# Editing a nanobody against toluene-4-monooxygenase system protein C

The surface this nanobody covered on bacterial toluene-4-monooxygenase system protein C was a patch of short strands and loops, with exposed leucines and isoleucines set among acidic side chains. All structures and binding changes described here came from computational prediction, and none was measured in the lab.

Target: MSAQLIKVCSTSDIPDGEMVEMPLLGAETTILLVRVHGVIRAFQSKCPHMDIPLCHGAFDGEIITCLEHLWQFDATSGAGIDPEDTRLQQHNVSVINSEVFVEFANIPLQRSACLKKDET

Starting nanobody: EVQLVESGGGLVQAGGSLRLSCAASGFISSDSKTTWYRQAPGKEREWVAAISSDGSSGYADSVKGRFTISRDNSKNTVYLQMNSLKPEDTAVYYCNVVEKESDGSLRFYWGQGTQVTVSS

Predicted complex (target, then binder):
Amino acid sequence: MSAQLIKVCSTSDIPDGEMVEMPLLGAETTILLVRVHGVIRAFQSKCPHMDIPLCHGAFDGEIITCLEHLWQFDATSGAGIDPEDTRLQQHNVSVINSEVFVEFANIPLQRSACLKKDET
Amino acid sequence: EVQLVESGGGLVQAGGSLRLSCAASGFISSDSKTTWYRQAPGKEREWVAAISSDGSSGYADSVKGRFTISRDNSKNTVYLQMNSLKPEDTAVYYCNVVEKESDGSLRFYWGQGTQVTVSS
Repeated sequence: MSAQLIKVCSTSDIPDGEMVEMPLLGAETTILLVRVHGVIRAFQSKCPHMDIPLCHGAFDGEIITCLEHLWQFDATSGAGIDPEDTRLQQHNVSVINSEVFVEFANIPLQRSACLKKDET
Repeated sequence: EVQLVESGGGLVQAGGSLRLSCAASGFISSDSKTTWYRQAPGKEREWVAAISSDGSSGYADSVKGRFTISRDNSKNTVYLQMNSLKPEDTAVYYCNVVEKESDGSLRFYWGQGTQVTVSS
């Protein structure tokens, strides 16, 4: 499975100890960026239990807490803390010249989407 | 308003044990999680152990097998039993509660912390 590096943002767009949902340009999906102790990591944007954005929950600088059922994930590894048997899909991050790139496999087929408007 | 009070810290020799308590002074909903964090001088804050209202729990790798988190719902208190203590466990230990409010939002409560010092 080939992977593509997709530019997402500048490092200044994600403060340490925060999480931000970002669109993947060229795809009809989003990702979650977190910054943990200065290191930027990328995860799936939705809670694995329910289709609810993780960014609507809480992040305390260490632990991501999903809003719906308070599922918790270690922001460093993506591993489930409670419940322990779950995990966030993680994407590799590269920082080049203060630009944040995310490695994403299998770019979805682009459709003639209404999302091609100047506002989404 | 809910307040969290940590207690049970102190000075102990390496290999010893302490039990920390996190007592809540008000109502905390059944949709809540309690997490113990620690912060040593000059180091980043790190999570240690977490427990849900139903008793399921998770641990950081550095404390697995040595620390046990538990709760007593009748006393509105969460405990951290710390065994086989090492000098590197020296830190201020904080408890944190995240709960889901009736309006669907998440609220955090933090304690003031309790000092644990492990002498060699």

Residues are numbered sequentially along each chain, not by an antibody scheme. At the start, the binder's K33 formed a salt bridge with target D82, while its framework residue Y37 hydrogen-bonded to target D60 and W47 lay against I63, D74 and I81. CDR3 covered the target's A58, L67 and L70. Each variant was compared with the parent sequence, meaning the best design up to that point.

1. K100E reversed the charge of a CDR3 lysine that formed a salt bridge with target E68 and hydrogen-bonded to its backbone. The variant was a far poorer predicted binder. No reliable pose emerged, but a glutamate facing E68 would probably have turned attraction into repulsion.

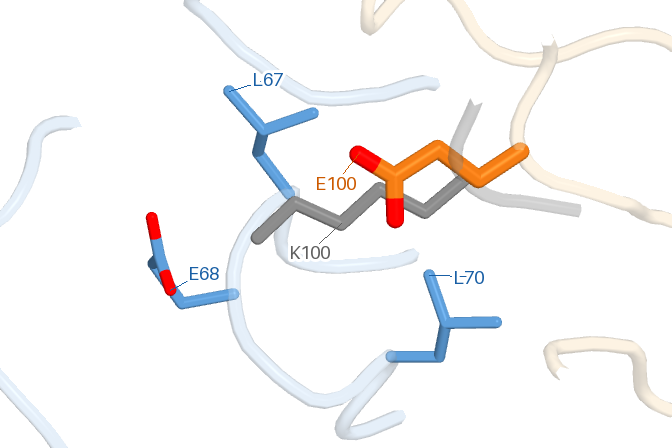
K100E near target L67, E68 and L70, with the old side chain in gray, the new one in orange and target residues in blue. These views use one predicted model apiece and draw its polar contacts as dashes; the description keeps to bonds found in a majority of the models.

2. A50V enlarged a CDR2 alanine that only grazed target Q72 and I81. The edit was predicted to be beneficial and joined the parent sequence. Valine packed against I81, and this added hydrophobic contact apparently outweighed the loss of a backbone hydrogen bond from binder R45 to target H37.

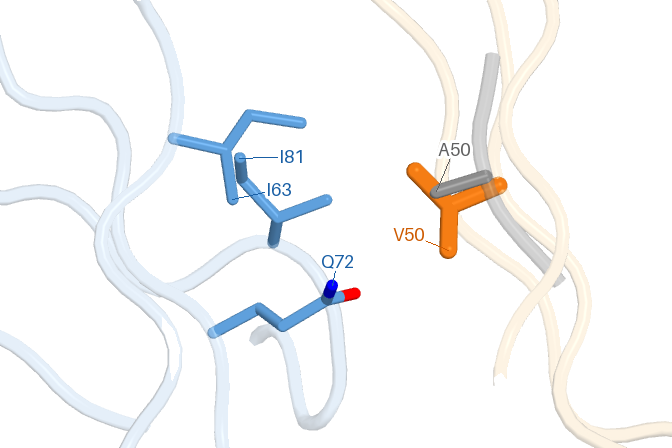
A50V with target I63, Q72 and I81.

3. S52T changed a CDR2 serine at the fringe of target D82, and L106F replaced a CDR3 leucine resting on G57, A58, T65, L67 and L70. The pair ranked lower. Threonine remained peripheral, while phenylalanine kept most of the leucine's contacts but lost T65. A flat ring may have fitted less well, though either edit could have been responsible.

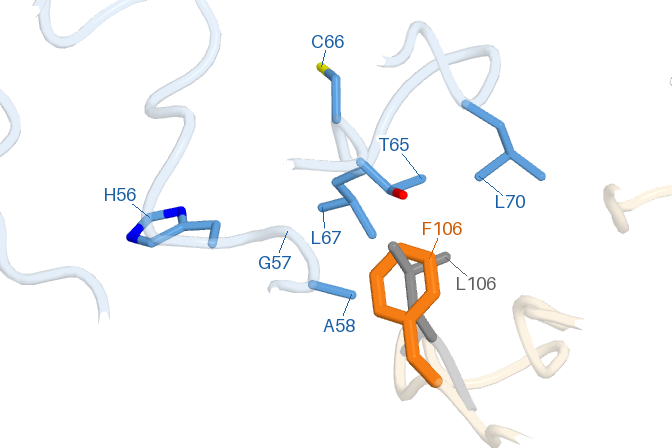
L106F among target G57, A58, T65, L67 and L70.

4. V50A removed the valine lying against target I81, and E101L replaced a CDR3 glutamate with no persistent target contact. Together they were expected to reduce affinity. Alanine again only skimmed Q72 and I81, and leucine found no partner. Given variant 2, the lost valine packing was the likely cause.

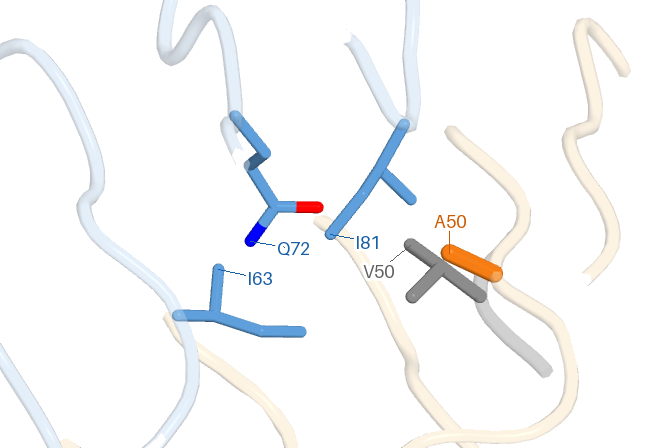
V50A beside target I63, Q72 and I81.

5. S56Y replaced a CDR2 serine that had hydrogen-bonded to target D82, while L106I reshaped the leucine spanning target A58, T65, L67 and L70. This variant ranked far lower and could not be placed on the target with confidence. Tyrosine may have crowded D82, or isoleucine may have fitted poorly, but the effects could not be separated.

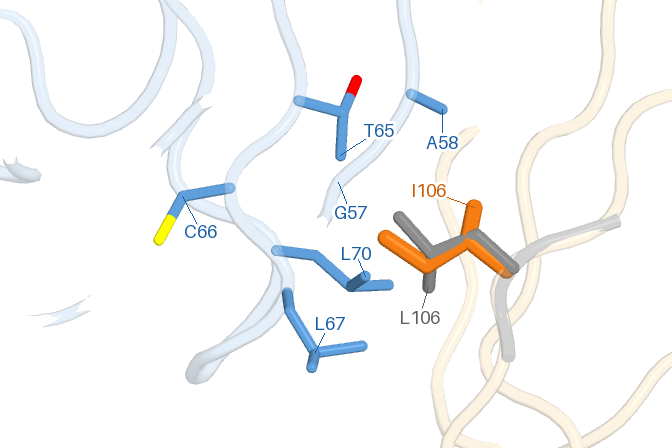
L106I with target G57, A58, T65, L67 and L70.

6. S52Q lengthened the serine that lightly touched target D82. The edit was predicted to be strongly deleterious. There was no dependable pose to inspect, but one plausible reading was that glutamine needed more room than this site offered.

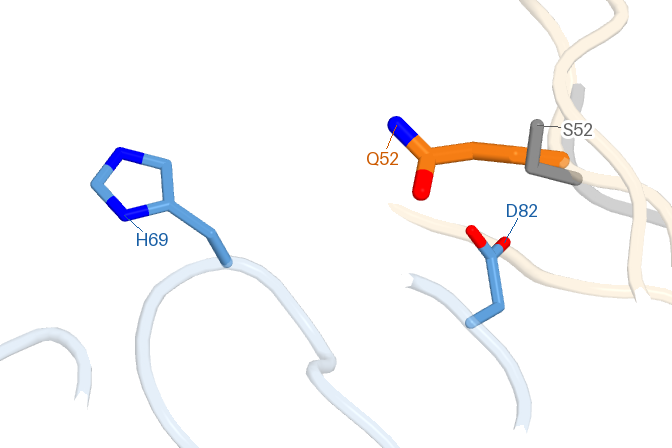
S52Q near target H69 and D82.

7. S52A removed the hydroxyl from that same serine beside target D82. The change was predicted to be neutral, and the parent sequence was kept. Alanine made similarly faint contact with D82, suggesting that small size mattered more here than the hydroxyl.

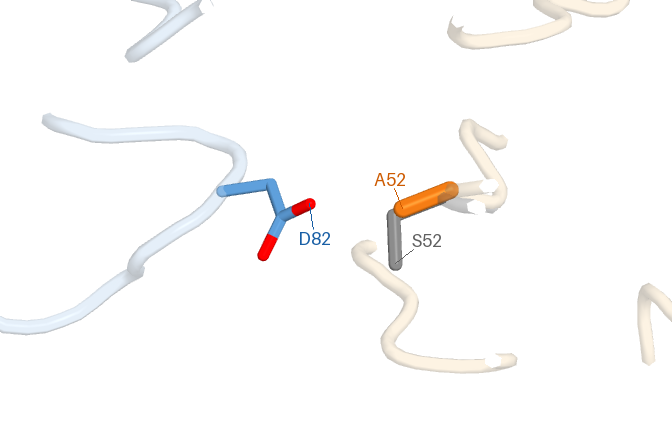
S52A next to target D82.

8. D31Y and T35K altered two CDR1 residues that brushed target L70 and I63, respectively. The variant was expected to be a much weaker binder, and its pose was uncertain. Both replacements were larger and might have disturbed the fit, but the contacts gave no way to assign the loss.

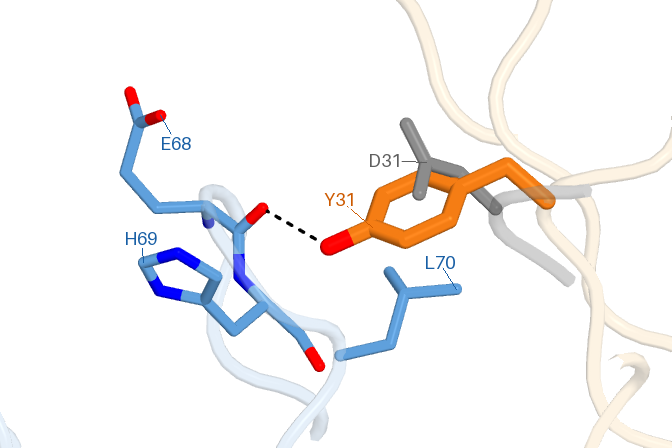
D31Y near target E68, H69 and L70.

9. G58N added a side chain to a CDR2 glycine that scarcely reached target I81 and E84. K100Y replaced the lysine, which in this parent sequence only grazed target L67 and E68. The variant was a better predicted binder, and both edits were carried forward. Asparagine packed against I81 and E84, hydrogen-bonding to the backbone of the former and to E84. Tyrosine lay on L67 and L70 and hydrogen-bonded to the L67 backbone. Each combined packing with polar contact, so both could have contributed.

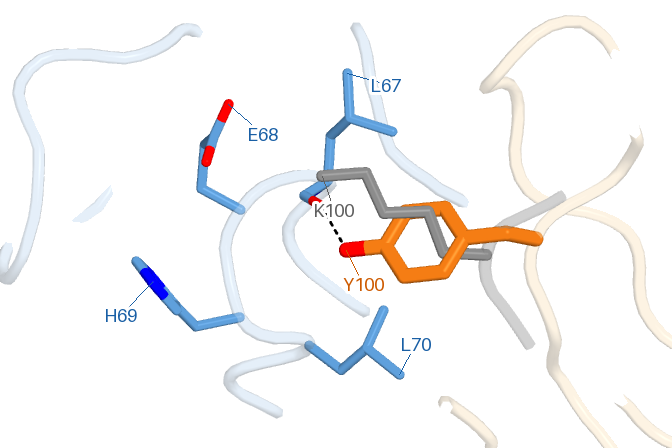
K100Y with target L67, E68, H69 and L70.

10. Y100V shortened the tyrosine covering target L67 and L70, and G104S changed a CDR3 glycine at the edge of L67. The combination was expected to lower affinity. Valine retained L70 but lost both the packing and the hydrogen bond with L67, while serine added little contact. The shorter reach at position 100 was a plausible cause, although G104S was not tested alone.

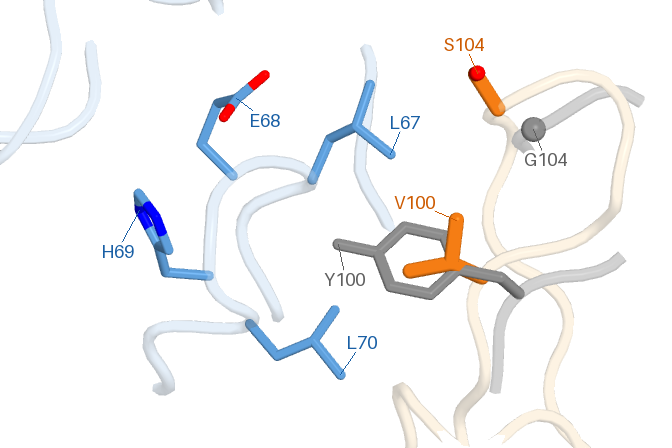
Y100V and G104S alongside target L67, E68, H69 and L70.

11. N96D made an acid of the asparagine at the base of CDR3, which had only slight contact with target D60. It was a poorer predicted binder. The new carboxylate sat close to that of D60, so repulsion between like charges was the likely explanation.

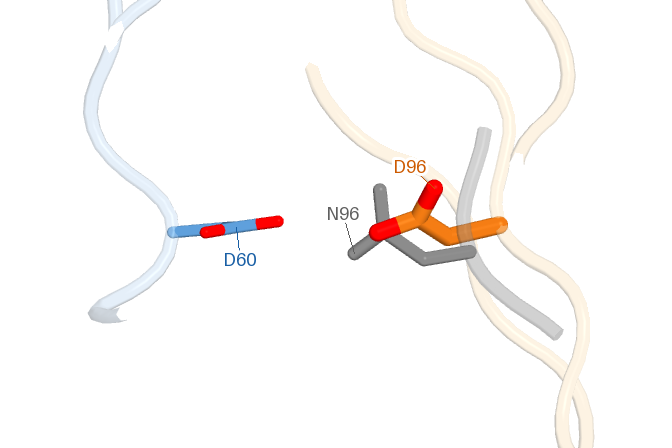
N96D beside target D60.

12. V98S replaced a CDR3 valine packed against target T65, and G104A added a methyl group to the glycine bordering L67. The pair was predicted to be highly deleterious, with no trustworthy pose. Serine may have given up useful packing, or alanine may have restricted a loop that relied on glycine's flexibility.

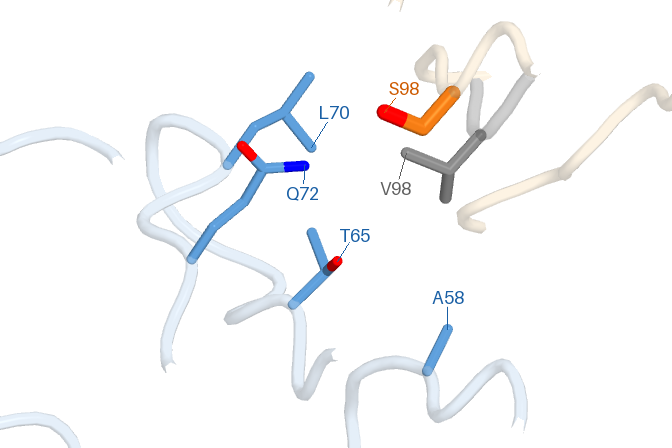
V98S with target A58, T65, L70 and Q72.

13. D31N neutralized the aspartate skimming target L70, and F108W enlarged a CDR3 phenylalanine lying on target F59 and D60. This variant ranked below the parent sequence. Asparagine stayed marginal, whereas tryptophan packed on A58 in place of F59 and D60. The larger ring may have suited this site less well, though its effect was not isolated.

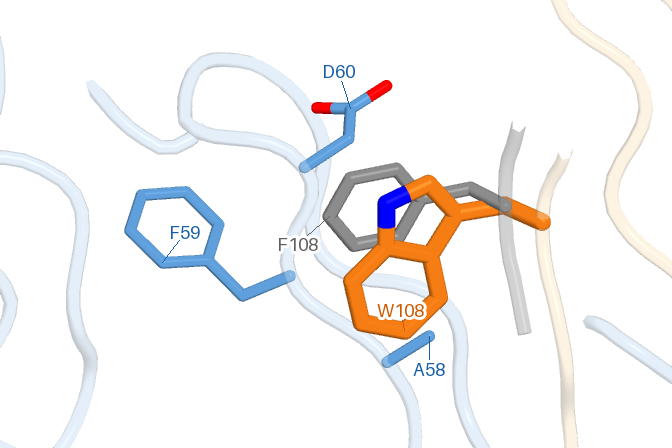
F108W near target A58, F59 and D60.

14. I28L in CDR1 and E99T in CDR3 changed two residues that made no lasting contact with the target. The pair was expected to enhance affinity, and both entered the parent sequence. Neither new residue engaged the target, so the contacts did not explain the gain. A change in loop shape, or one less negative charge near an acidic surface, might have helped.

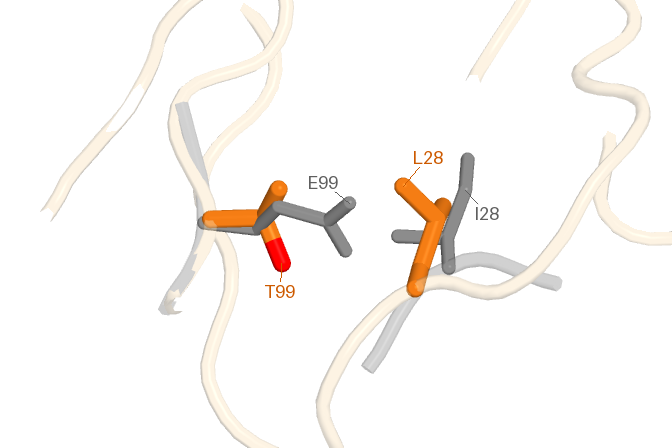
I28L and E99T, with no target residue close enough to be drawn.

15. Y59D in CDR2 and S105T in CDR3 replaced two residues without steady target partners. The variant ranked about level with the parent sequence and was not adopted. Aspartate stayed out of contact, threonine just reached target L67, and binder E44 lost its hydrogen bond to target H37. Both edited positions appeared peripheral.

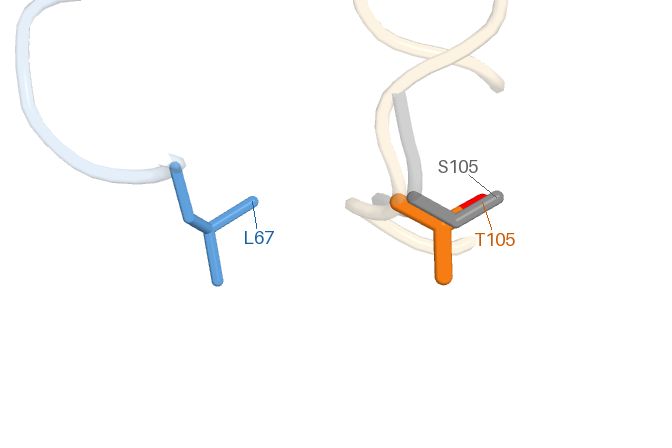
S105T beside target L67.

16. G104L put a bulky side chain on the glycine near target L67, while F108H replaced the phenylalanine resting on F59 and D60. The result was expected to be a weaker binder. Leucine gained no real packing, and histidine kept D60 but lost F59. Either the smaller, more polar ring or the loss of glycine could have accounted for the drop.

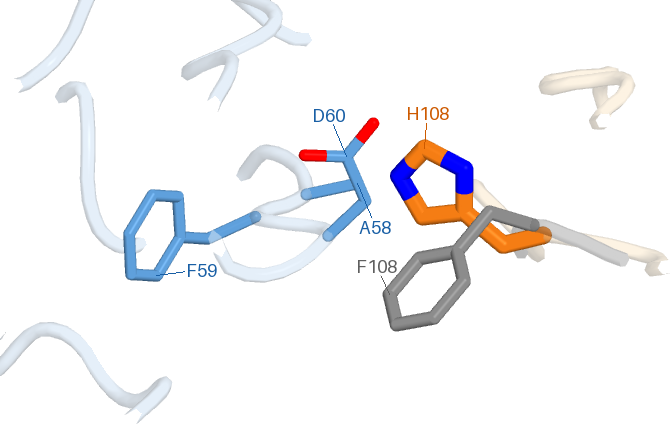
F108H with target A58, F59 and D60.

17. T35R lengthened the threonine that brushed target I63, and L106I again replaced the leucine on G57, A58, T65, L67 and L70. The pair was predicted to be deleterious. Arginine formed a salt bridge with D60, packed on I63 and hydrogen-bonded to T65 and Q72. However, isoleucine lost T65, and binder K33 traded its hydrogen bond to the target's D82 backbone for one to the H69 backbone. The new polar contacts may not have repaid those changes or the cost of burying arginine.

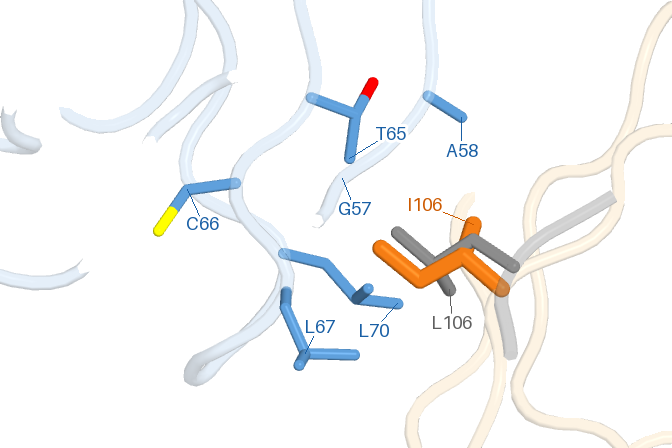
L106I amid target G57, A58, T65, L67 and L70.

18. Y100N replaced the tyrosine that packed on target L67 and L70 and hydrogen-bonded to the L67 backbone. The variant ranked lower. Asparagine only grazed the two leucines and lacked the hydrogen bond. This single edit supported the idea that the position benefited from tyrosine's reach and broad ring.

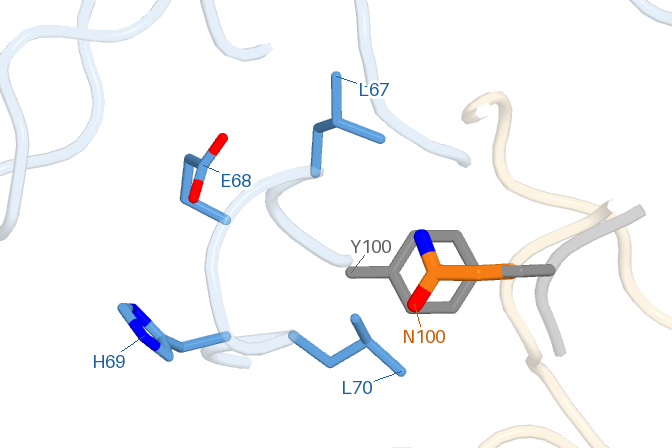
Y100N near target L67, E68, H69 and L70.

The best design overall was variant 14, carrying I28L, A50V, G58N, E99T and K100Y. It was a far better predicted binder than the starting nanobody, although confidence in its modelled interface was only moderate.

Final nanobody: EVQLVESGGGLVQAGGSLRLSCAASGFLSSDSKTTWYRQAPGKEREWVAVISSDGSSNYADSVKGRFTISRDNSKNTVYLQMNSLKPEDTAVYYCNVVTYESDGSLRFYWGQGTQVTVSS

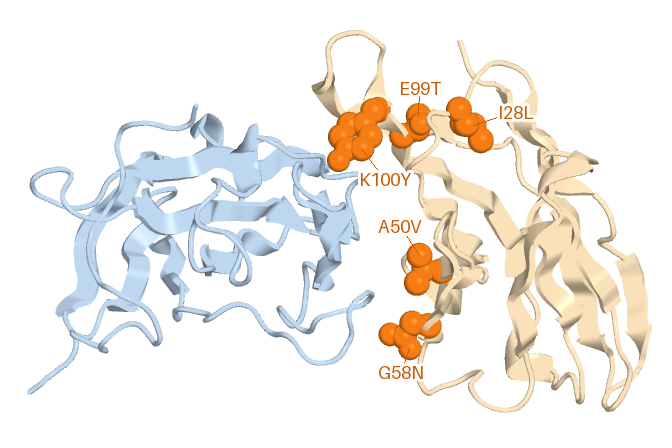
The final complex, with the target in pale blue, the binder in pale orange and side chains that differ from the start as orange spheres.

On this target, the predictions favored covering exposed hydrophobic residues while pairing with nearby polar groups. Target I81 was served by the binder's W47, V50 and N58, with the small hydrophobic valine preferred over alanine. Target L67 and L70 were covered by binder Y100, whose ring also placed a hydrogen bond on the backbone, and by L106. Binder V98 on target T65 and F108 on F59 and D60 completed the packing, though the preferences at 98, 106 and 108 rested only on paired edits. The binder's K33 salt bridge to target D82 and its Y37 hydrogen bond to D60 were present in both the starting and final designs, but were never tested.

The predictions disfavored acidic side chains at binder positions 96 and 100, near target D60 and E68, and favored a small serine or alanine at 52. Every variant that replaced binder G104 or put a long basic residue at 35 also ranked lower, always with a second edit present, so those changes warranted caution too.